# Side-chain substitutions in a nanobody against a Rieske domain-containing protein

The site on this Rieske domain-containing protein posed a problem of mixed chemistry. Within a short run of loop, helix and strand, nonpolar rings lay beside serines, a glutamate and accessible backbone groups. A binder had to cover the nonpolar surface without leaving polar atoms short of partners. All structures and changes in binding described here came from computation, not experiment.

Target sequence: MKKIVVVLLMGMFIISCSSSDDNNNNNPYLLDPLVSLNLNLNLPEYNALKFPGSSIFITQQGVKGIVIYNVNNEIYTASELSDPNHTPSDCSSMSITGIIATCPCPDDDHEYDIVTGKHRTDETLYPIQQYRIERNGDNIFVSN

Starting nanobody: EVQLVESGGGLVQAGGSLRLSCVASGIDIGLRQMAWYRQPPGNERDWVATIAPLGTFYADSVKGRFTVSRDNAKNTLYLQMNSLEPEDTATYYCWDQQRRIWGQGTLVTVSS

Modelled complex:
């Protein structure tokens, strides 16, 4: 007598945490533009992103543009250049030195880490808006 | 006005050496990401070497033979090319990543 073992398909519970960047959803200083980029790293304007510690600027998307930073060839960041704690204005396009974004407006001293997005000294302030980014081979995709 | 001006190209025998210079004006090259590219006759522009804040990087075809460096006092990027081969024949271009500008190029011809 053969015992029929009915193996019930145990559904694998993939705990899918939908990550959301809700921290910036209520930010009154930000516009939320559509961002969709595919960057070919074999082109001169994007080739720098093959090298850890390198960054490039995208002026054509985002509110004030986007800085893309290569952390370690596996982890990249794509950060909005509009100061998240400032009404968008002529001075509120941040400048980058290394991994530090600085708002050049004369009445503020906002500085942010472009890897974490956090304000450097005040965690109660809004972080930089960061976009989704991934690398697949010699292409980098950036979206929101 | 930002300009990059390459020099130091010429005719050299295989196995020889050349040092290319790229003099920048209107920018301070200090910590910038800059690169050398080359365009062989009838071909596309190929990446050669990059100098970046965390180090220097090379195409496999030139690794161990070429060295990129800079002299901030002269505002000049260099490419030292050793053990040159006929396949290194190209016009060599300096590239500034931040301003996305090219120099005019300098021709290197390597004869066998």
């Amino acid at each position: 007598m053969k015992k029929i073992v009915v193996v019930l398909l145990m559904g694998m519970f993939i705990i899918s945490c939908s990550s959301s960047d809700d921290n910036n959803n209520n930010n009154p200083y930000l516009l939320d533009p559509l961002v969709s980029l595919n960057l070919n790293l074999n082109l001169p304007e994007y080739n720098a992103l093959k090298f850890p510690g390198s960054s490039i600027f995208i002026t054509q998307q985002g509110v004030k543009g986007i800085v893309i930073y290569n952390v370690n060839n596996e982890i990249y960041t794509a950060s909005e250049l509009s100061d998240p704690n400032h009404t968008p204005s002529d001075c509120s396009s941040m400048s980058i030195t290394g991994i530090i974004a600085t708002c050049p407006c004369p009445d503020d001293d906002h500085e942010y880490d472009i890897v974490t997005g956090k304000h450097r000294t005040d965690e109660t302030l809004y972080p930089i808006q960061q976009y989704r980014i991934e690398r697949n081979g010699d292409n980098i995709f950036v979206s929101n | 006005e930002v300009q990059l001006v390459e020099s130091g190209g010429g005719l050299v025998q295989a196995g020889g050496s050349l040092r290319l210079s790229c003099v920048a004006s209107g920018i301070d090259i200090g910590l910038r990401q800059m690169a050398w590219y080359r365009q062989p006759p009838g071909n596309e522009r190929d990446w050669v070497a990059t100098i970046a804040p965390l180090g220097t990087f090379y195409a496999d075809s030139v690794k161990g033979r070429f060295t990129v460096s800079r002299d901030n006092a002269k505002n000049t990027l260099y490419l030292q090319m050793n053990s040159l081969e006929p396949e290194d024949t190209a016009t060599y271009y300096c590239w500034d990543q931040q301003r996305r500008i090219w120099g005019q190029g300098t021709l290197v011809t390597v004869s066998s």

Residues were numbered sequentially along each chain, without an antibody numbering scheme. Each mutant was compared with the parent sequence, meaning the best design up to that point.

## R100Q

R100Q, in CDR3, was predicted to diminish binding greatly. The arginine had donated a hydrogen bond to the backbone of target F57. Glutamine is shorter and neutral, with less nonpolar stem, but the mutant could not be placed reliably on the target, so the cause remained uncertain.

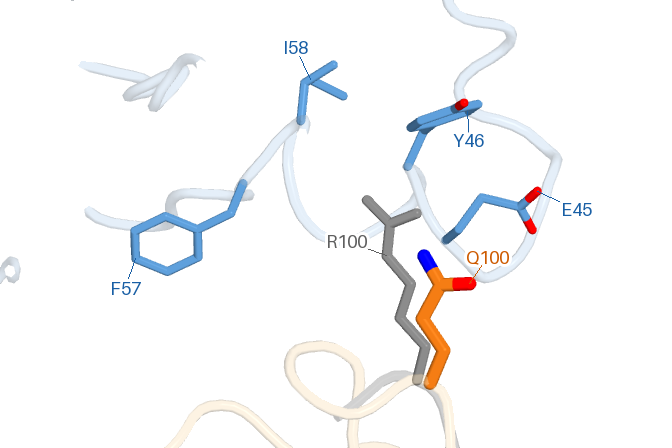
R100Q laid onto the parent pose near target E45, Y46 and F57, with the old side chain gray, the new one orange and target residues blue. Throughout, dashed lines are the polar contacts of just the one model drawn; the text goes by what most predictions agree on, which may be fewer bonds.

## Q33Y

The CDR1 mutant Q33Y was expected to be a weaker binder. The glutamine had rested against target A48 and hydrogen-bonded to target S54. No dependable complex emerged with tyrosine, whose rigid ring may have been unable to stand in for a flexible amide.

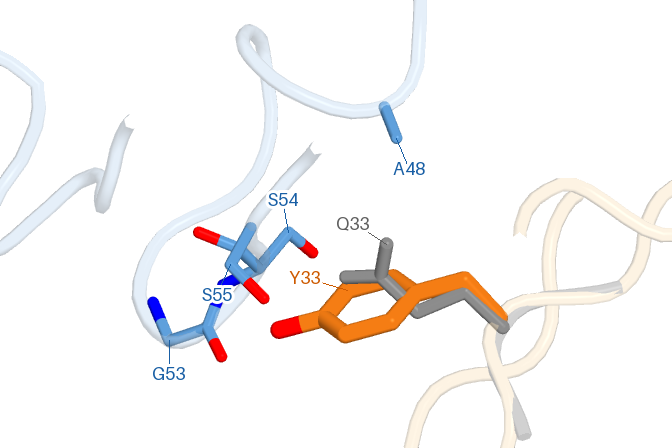
Q33Y overlaid on the parent pose beside target A48, G53, S54 and S55.

## T50P

With T50P in CDR2, the nanobody was far less likely to bind, by the model. The threonine had lain against target F51, and the mutant's position on the target was unresolved. Proline removes the hydroxyl and the backbone NH, which could have disturbed both local hydrogen bonding and the strand's shape.

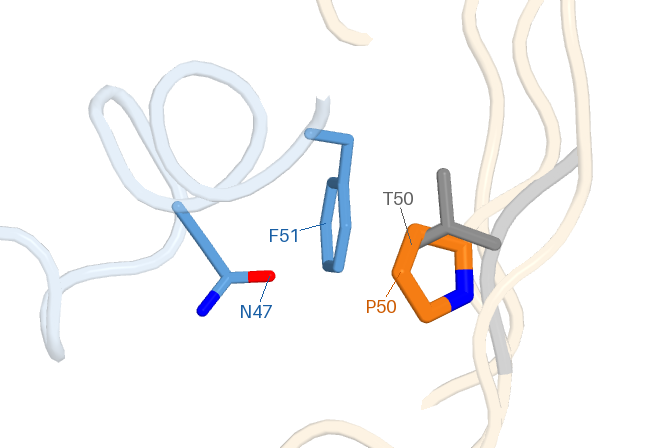
T50P placed on the parent pose with target N47 and F51.

## F57Y

F57Y, also in CDR2, was predicted to boost binding, and this mutant became the parent sequence. Both the old and new rings lay against target F51. The added hydroxyl might have suited a partly exposed edge of the interface, but no new contact accounted for the gain.

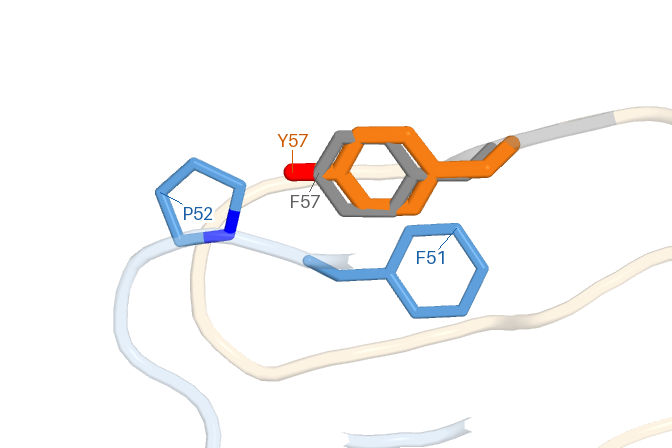
F57Y shown with target F51 and P52.

## A52L

The A52L mutant was expected to be a much stronger binder and was carried forward with Y57. In CDR2, alanine had only grazed target S54, whereas leucine packed against both S54 and F51, probably filling vacant space beside the aromatic ring.

Nearby contacts shifted as well. Binder Q33 left target A48 and exchanged its hydrogen bond to S54 for one to the S55 backbone, while binder L54 lost contact with target G53.

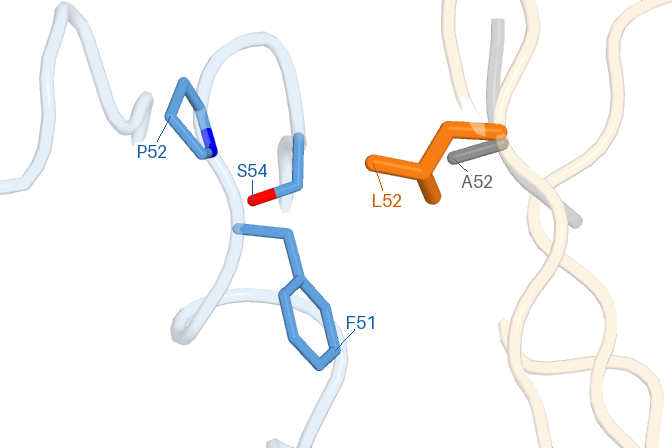
A52L alongside target F51, P52 and S54.

## T50V

A large drop in predicted binding followed T50V. Valine touched target F51 as threonine had, and binder Y57 even gained a hydrogen bond to the target P52 backbone, so the contacts did not explain the loss. Because the two side chains are nearly the same shape, the result suggested a role for the threonine hydroxyl, which proline had also lacked.

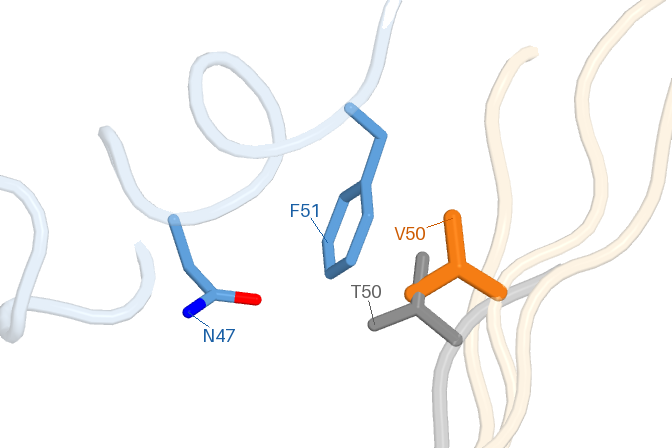
T50V next to target N47 and F51.

## Q33W

Q33W made binding much less likely, by the model. In the parent sequence, the glutamine lay against target S54 and hydrogen-bonded to the S55 backbone. Tryptophan yielded no trustworthy binding arrangement. As with tyrosine, a bulky ring seemed poorly matched to this polar stretch.

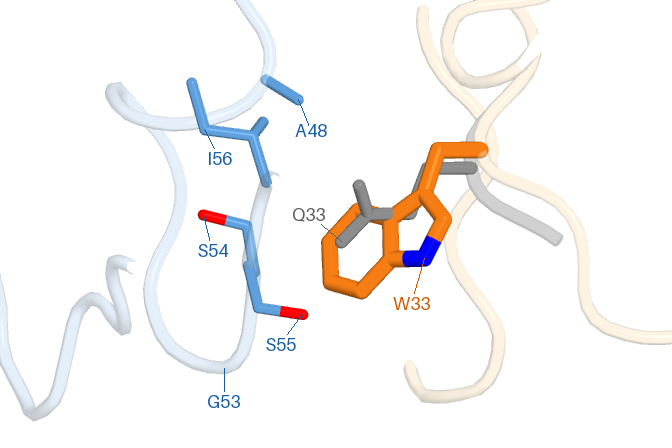
Q33W with target A48 and G53 through I56.

## Y57R

Y57R was predicted to diminish binding sharply. The tyrosine ring had covered part of target F51, and the model found no convincing placement for the mutant. A flexible, charged side chain was probably a poor replacement for that flat aromatic face.

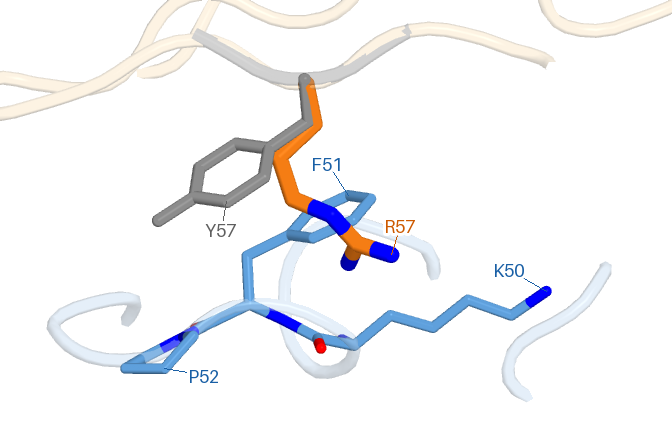
Y57R superimposed on the parent pose near target K50, F51 and P52.

## L52K

The L52K mutant was expected to be a far weaker binder. Leucine's contacts with target F51 and S54 gave way to an uncertain complex. Lysine lacks leucine's branching and would have brought a charge next to the target ring, where shedding water was likely to be costly.

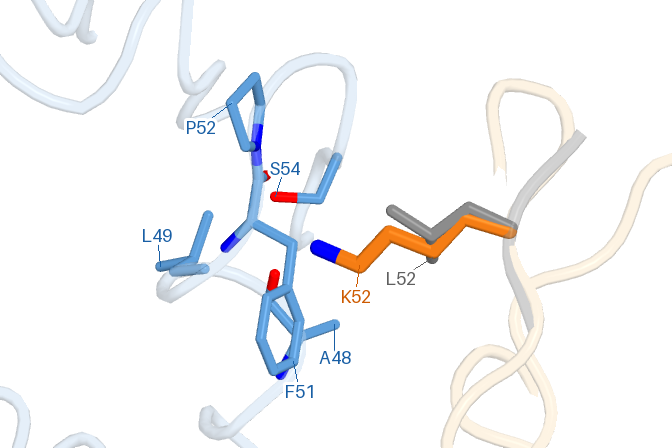
L52K set on the parent pose among target A48, L49, F51, P52 and S54.

## Y57F

Reversing the earlier substitution with Y57F left predicted binding about the same, and Y57 was retained. Phenylalanine kept the contact with target F51 and also touched P52. With leucine now at binder position 52, the ring appeared to matter more than the hydroxyl, and tyrosine's earlier advantage may have depended on its neighbors.

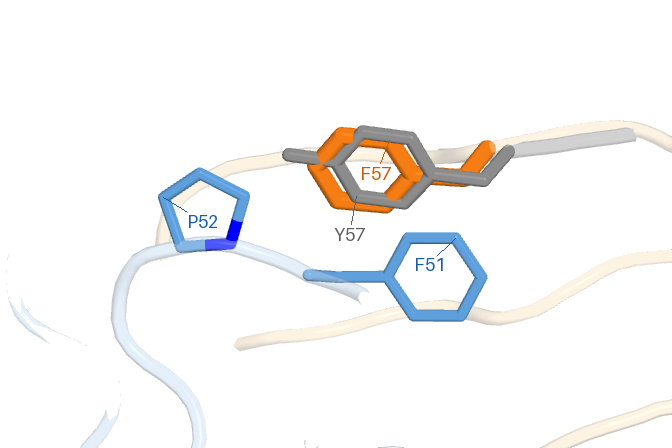
Y57F beside target F51 and P52.

## R100Y

By the model, R100Y was less likely to bind. In this parent sequence the arginine lay against target E45, no longer bonding to the F57 backbone. Tyrosine also touched E45, and binder Q97 gained contacts with target E45 and A48. These additions did not explain the decline, although a rigid ring may have fitted less well than a flexible chain.

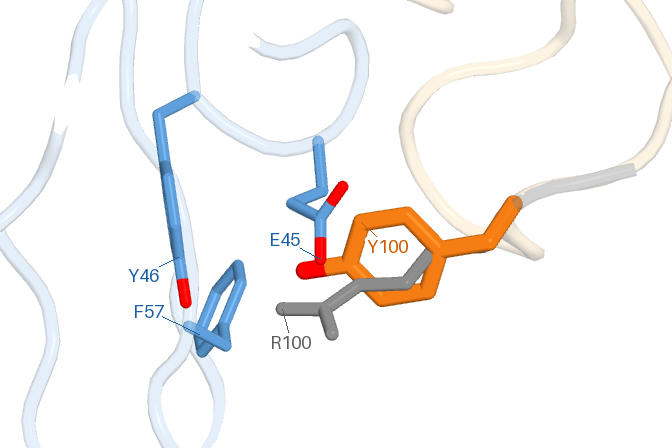
R100Y near target E45, Y46 and F57.

## L52F

L52F was predicted to weaken binding substantially. Phenylalanine still met target F51 but lost leucine's contact with S54. Together with the alanine and lysine results, this suggested that the position needed a nonpolar side chain of the right size and shape to touch both.

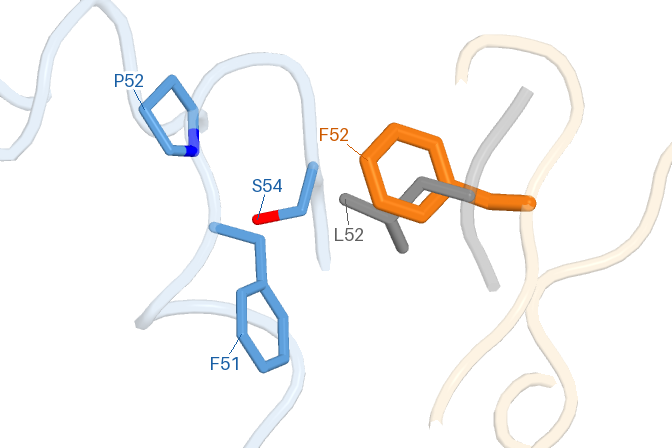
L52F with target F51, P52 and S54.

## Q97W

In CDR3, Q97W gave a mutant expected to bind much more weakly. The glutamine had hydrogen-bonded to the target E45 backbone while resting on I56. No reliable complex was obtained with tryptophan, which may have been too bulky to preserve that arrangement.

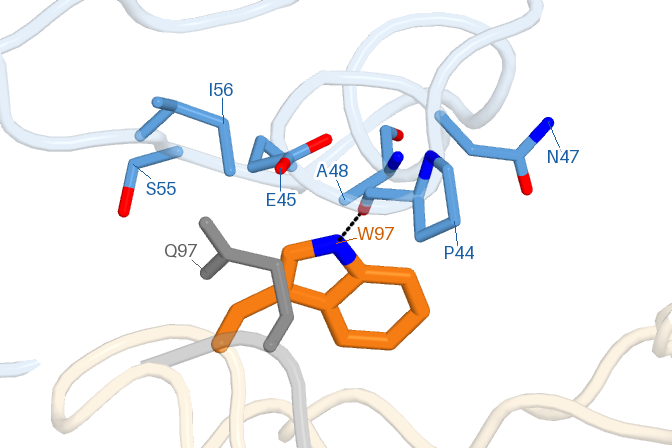
Q97W laid onto the parent pose among target P44, E45, N47, A48, S55 and I56.

## R100L

R100L made no appreciable difference to predicted binding, and the parent sequence kept its arginine. Leucine lay against target E45 just as arginine had, implying that positive charge was dispensable despite the neighboring acid. Aliphatic packing, which glutamine and tyrosine supply less well, may have been the useful feature.

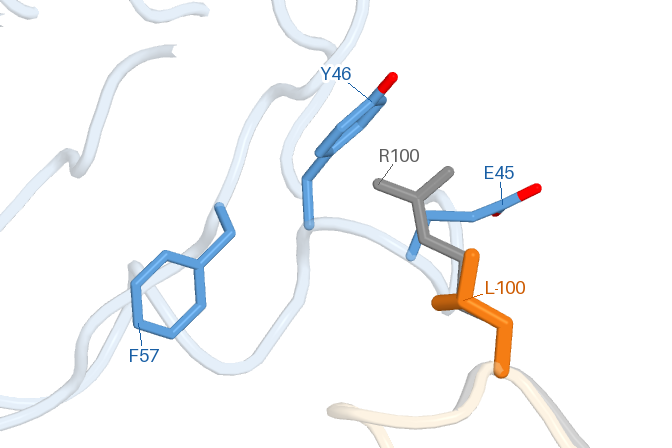
R100L beside target E45, Y46 and F57.

## Q33L

The Q33L mutant was far less likely to bind, according to the model. Leucine touched target A48 in place of S54 and could not form the hydrogen bond to the S55 backbone. Binder L52 also lost target F51, and binder W95 lost its hydrogen bond to the target P44 backbone.

New contacts appeared between binder L54 and target G53 and between binder Q97 and target A48, along with a hydrogen bond from binder Y37 to target N47. They evidently did not compensate, suggesting that the glutamine had helped position the wider interface.

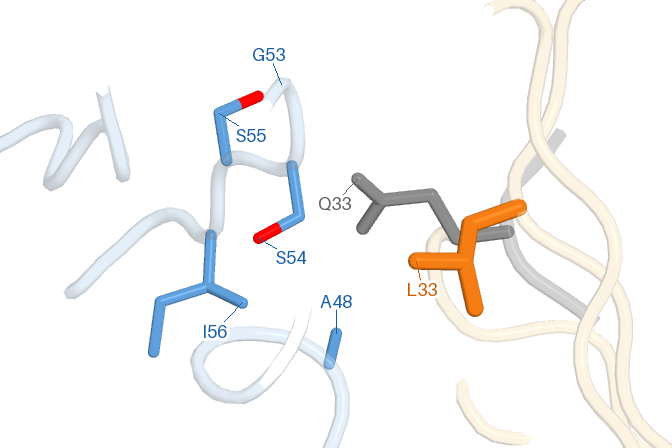
Q33L with target A48, G53, S54, S55 and I56.

## The resulting design

The best design carried F57Y and A52L. It was expected to be a much stronger binder than the starting nanobody, and its interface was modelled with confidence.

Final nanobody: EVQLVESGGGLVQAGGSLRLSCVASGIDIGLRQMAWYRQPPGNERDWVATILPLGTYYADSVKGRFTVSRDNAKNTLYLQMNSLEPEDTATYYCWDQQRRIWGQGTLVTVSS

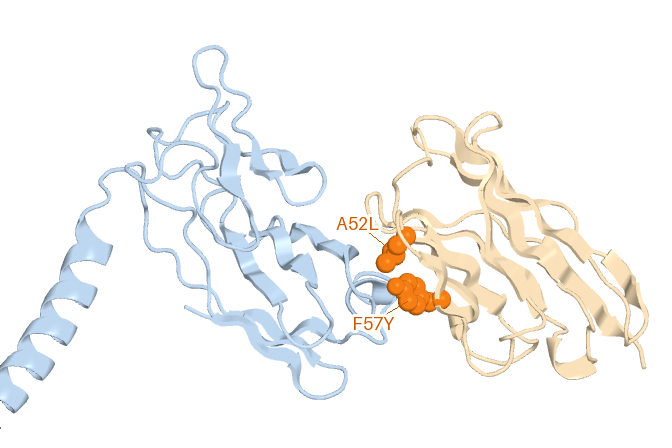
The whole final complex, with the target pale blue, the binder pale orange and the side chains that differ from the start as orange spheres.

## What the predictions favored at this site

Two target rings carried much of the modelled interface. F51 was surrounded by binder W47, T50, L52 and Y57, and P44 by binder Y37, W95 and W102, with W95 also hydrogen-bonding to its backbone. Binder W47 and the three residues around P44 were never varied.

Around target F51, the predictions favored leucine at binder position 52, an aromatic ring at 57 and threonine at 50. They favored keeping glutamine at binder positions 33 and 97, where it bonded to the backbones of target S55 and E45, respectively. Arginine and leucine served about equally at binder position 100.

The predictions argued against positive charge at binder positions 52 and 57, alanine or phenylalanine at 52, and proline or valine at 50. They also disfavored glutamine or tyrosine at 100, and large or nonpolar replacements for the glutamines that paired with the target backbone.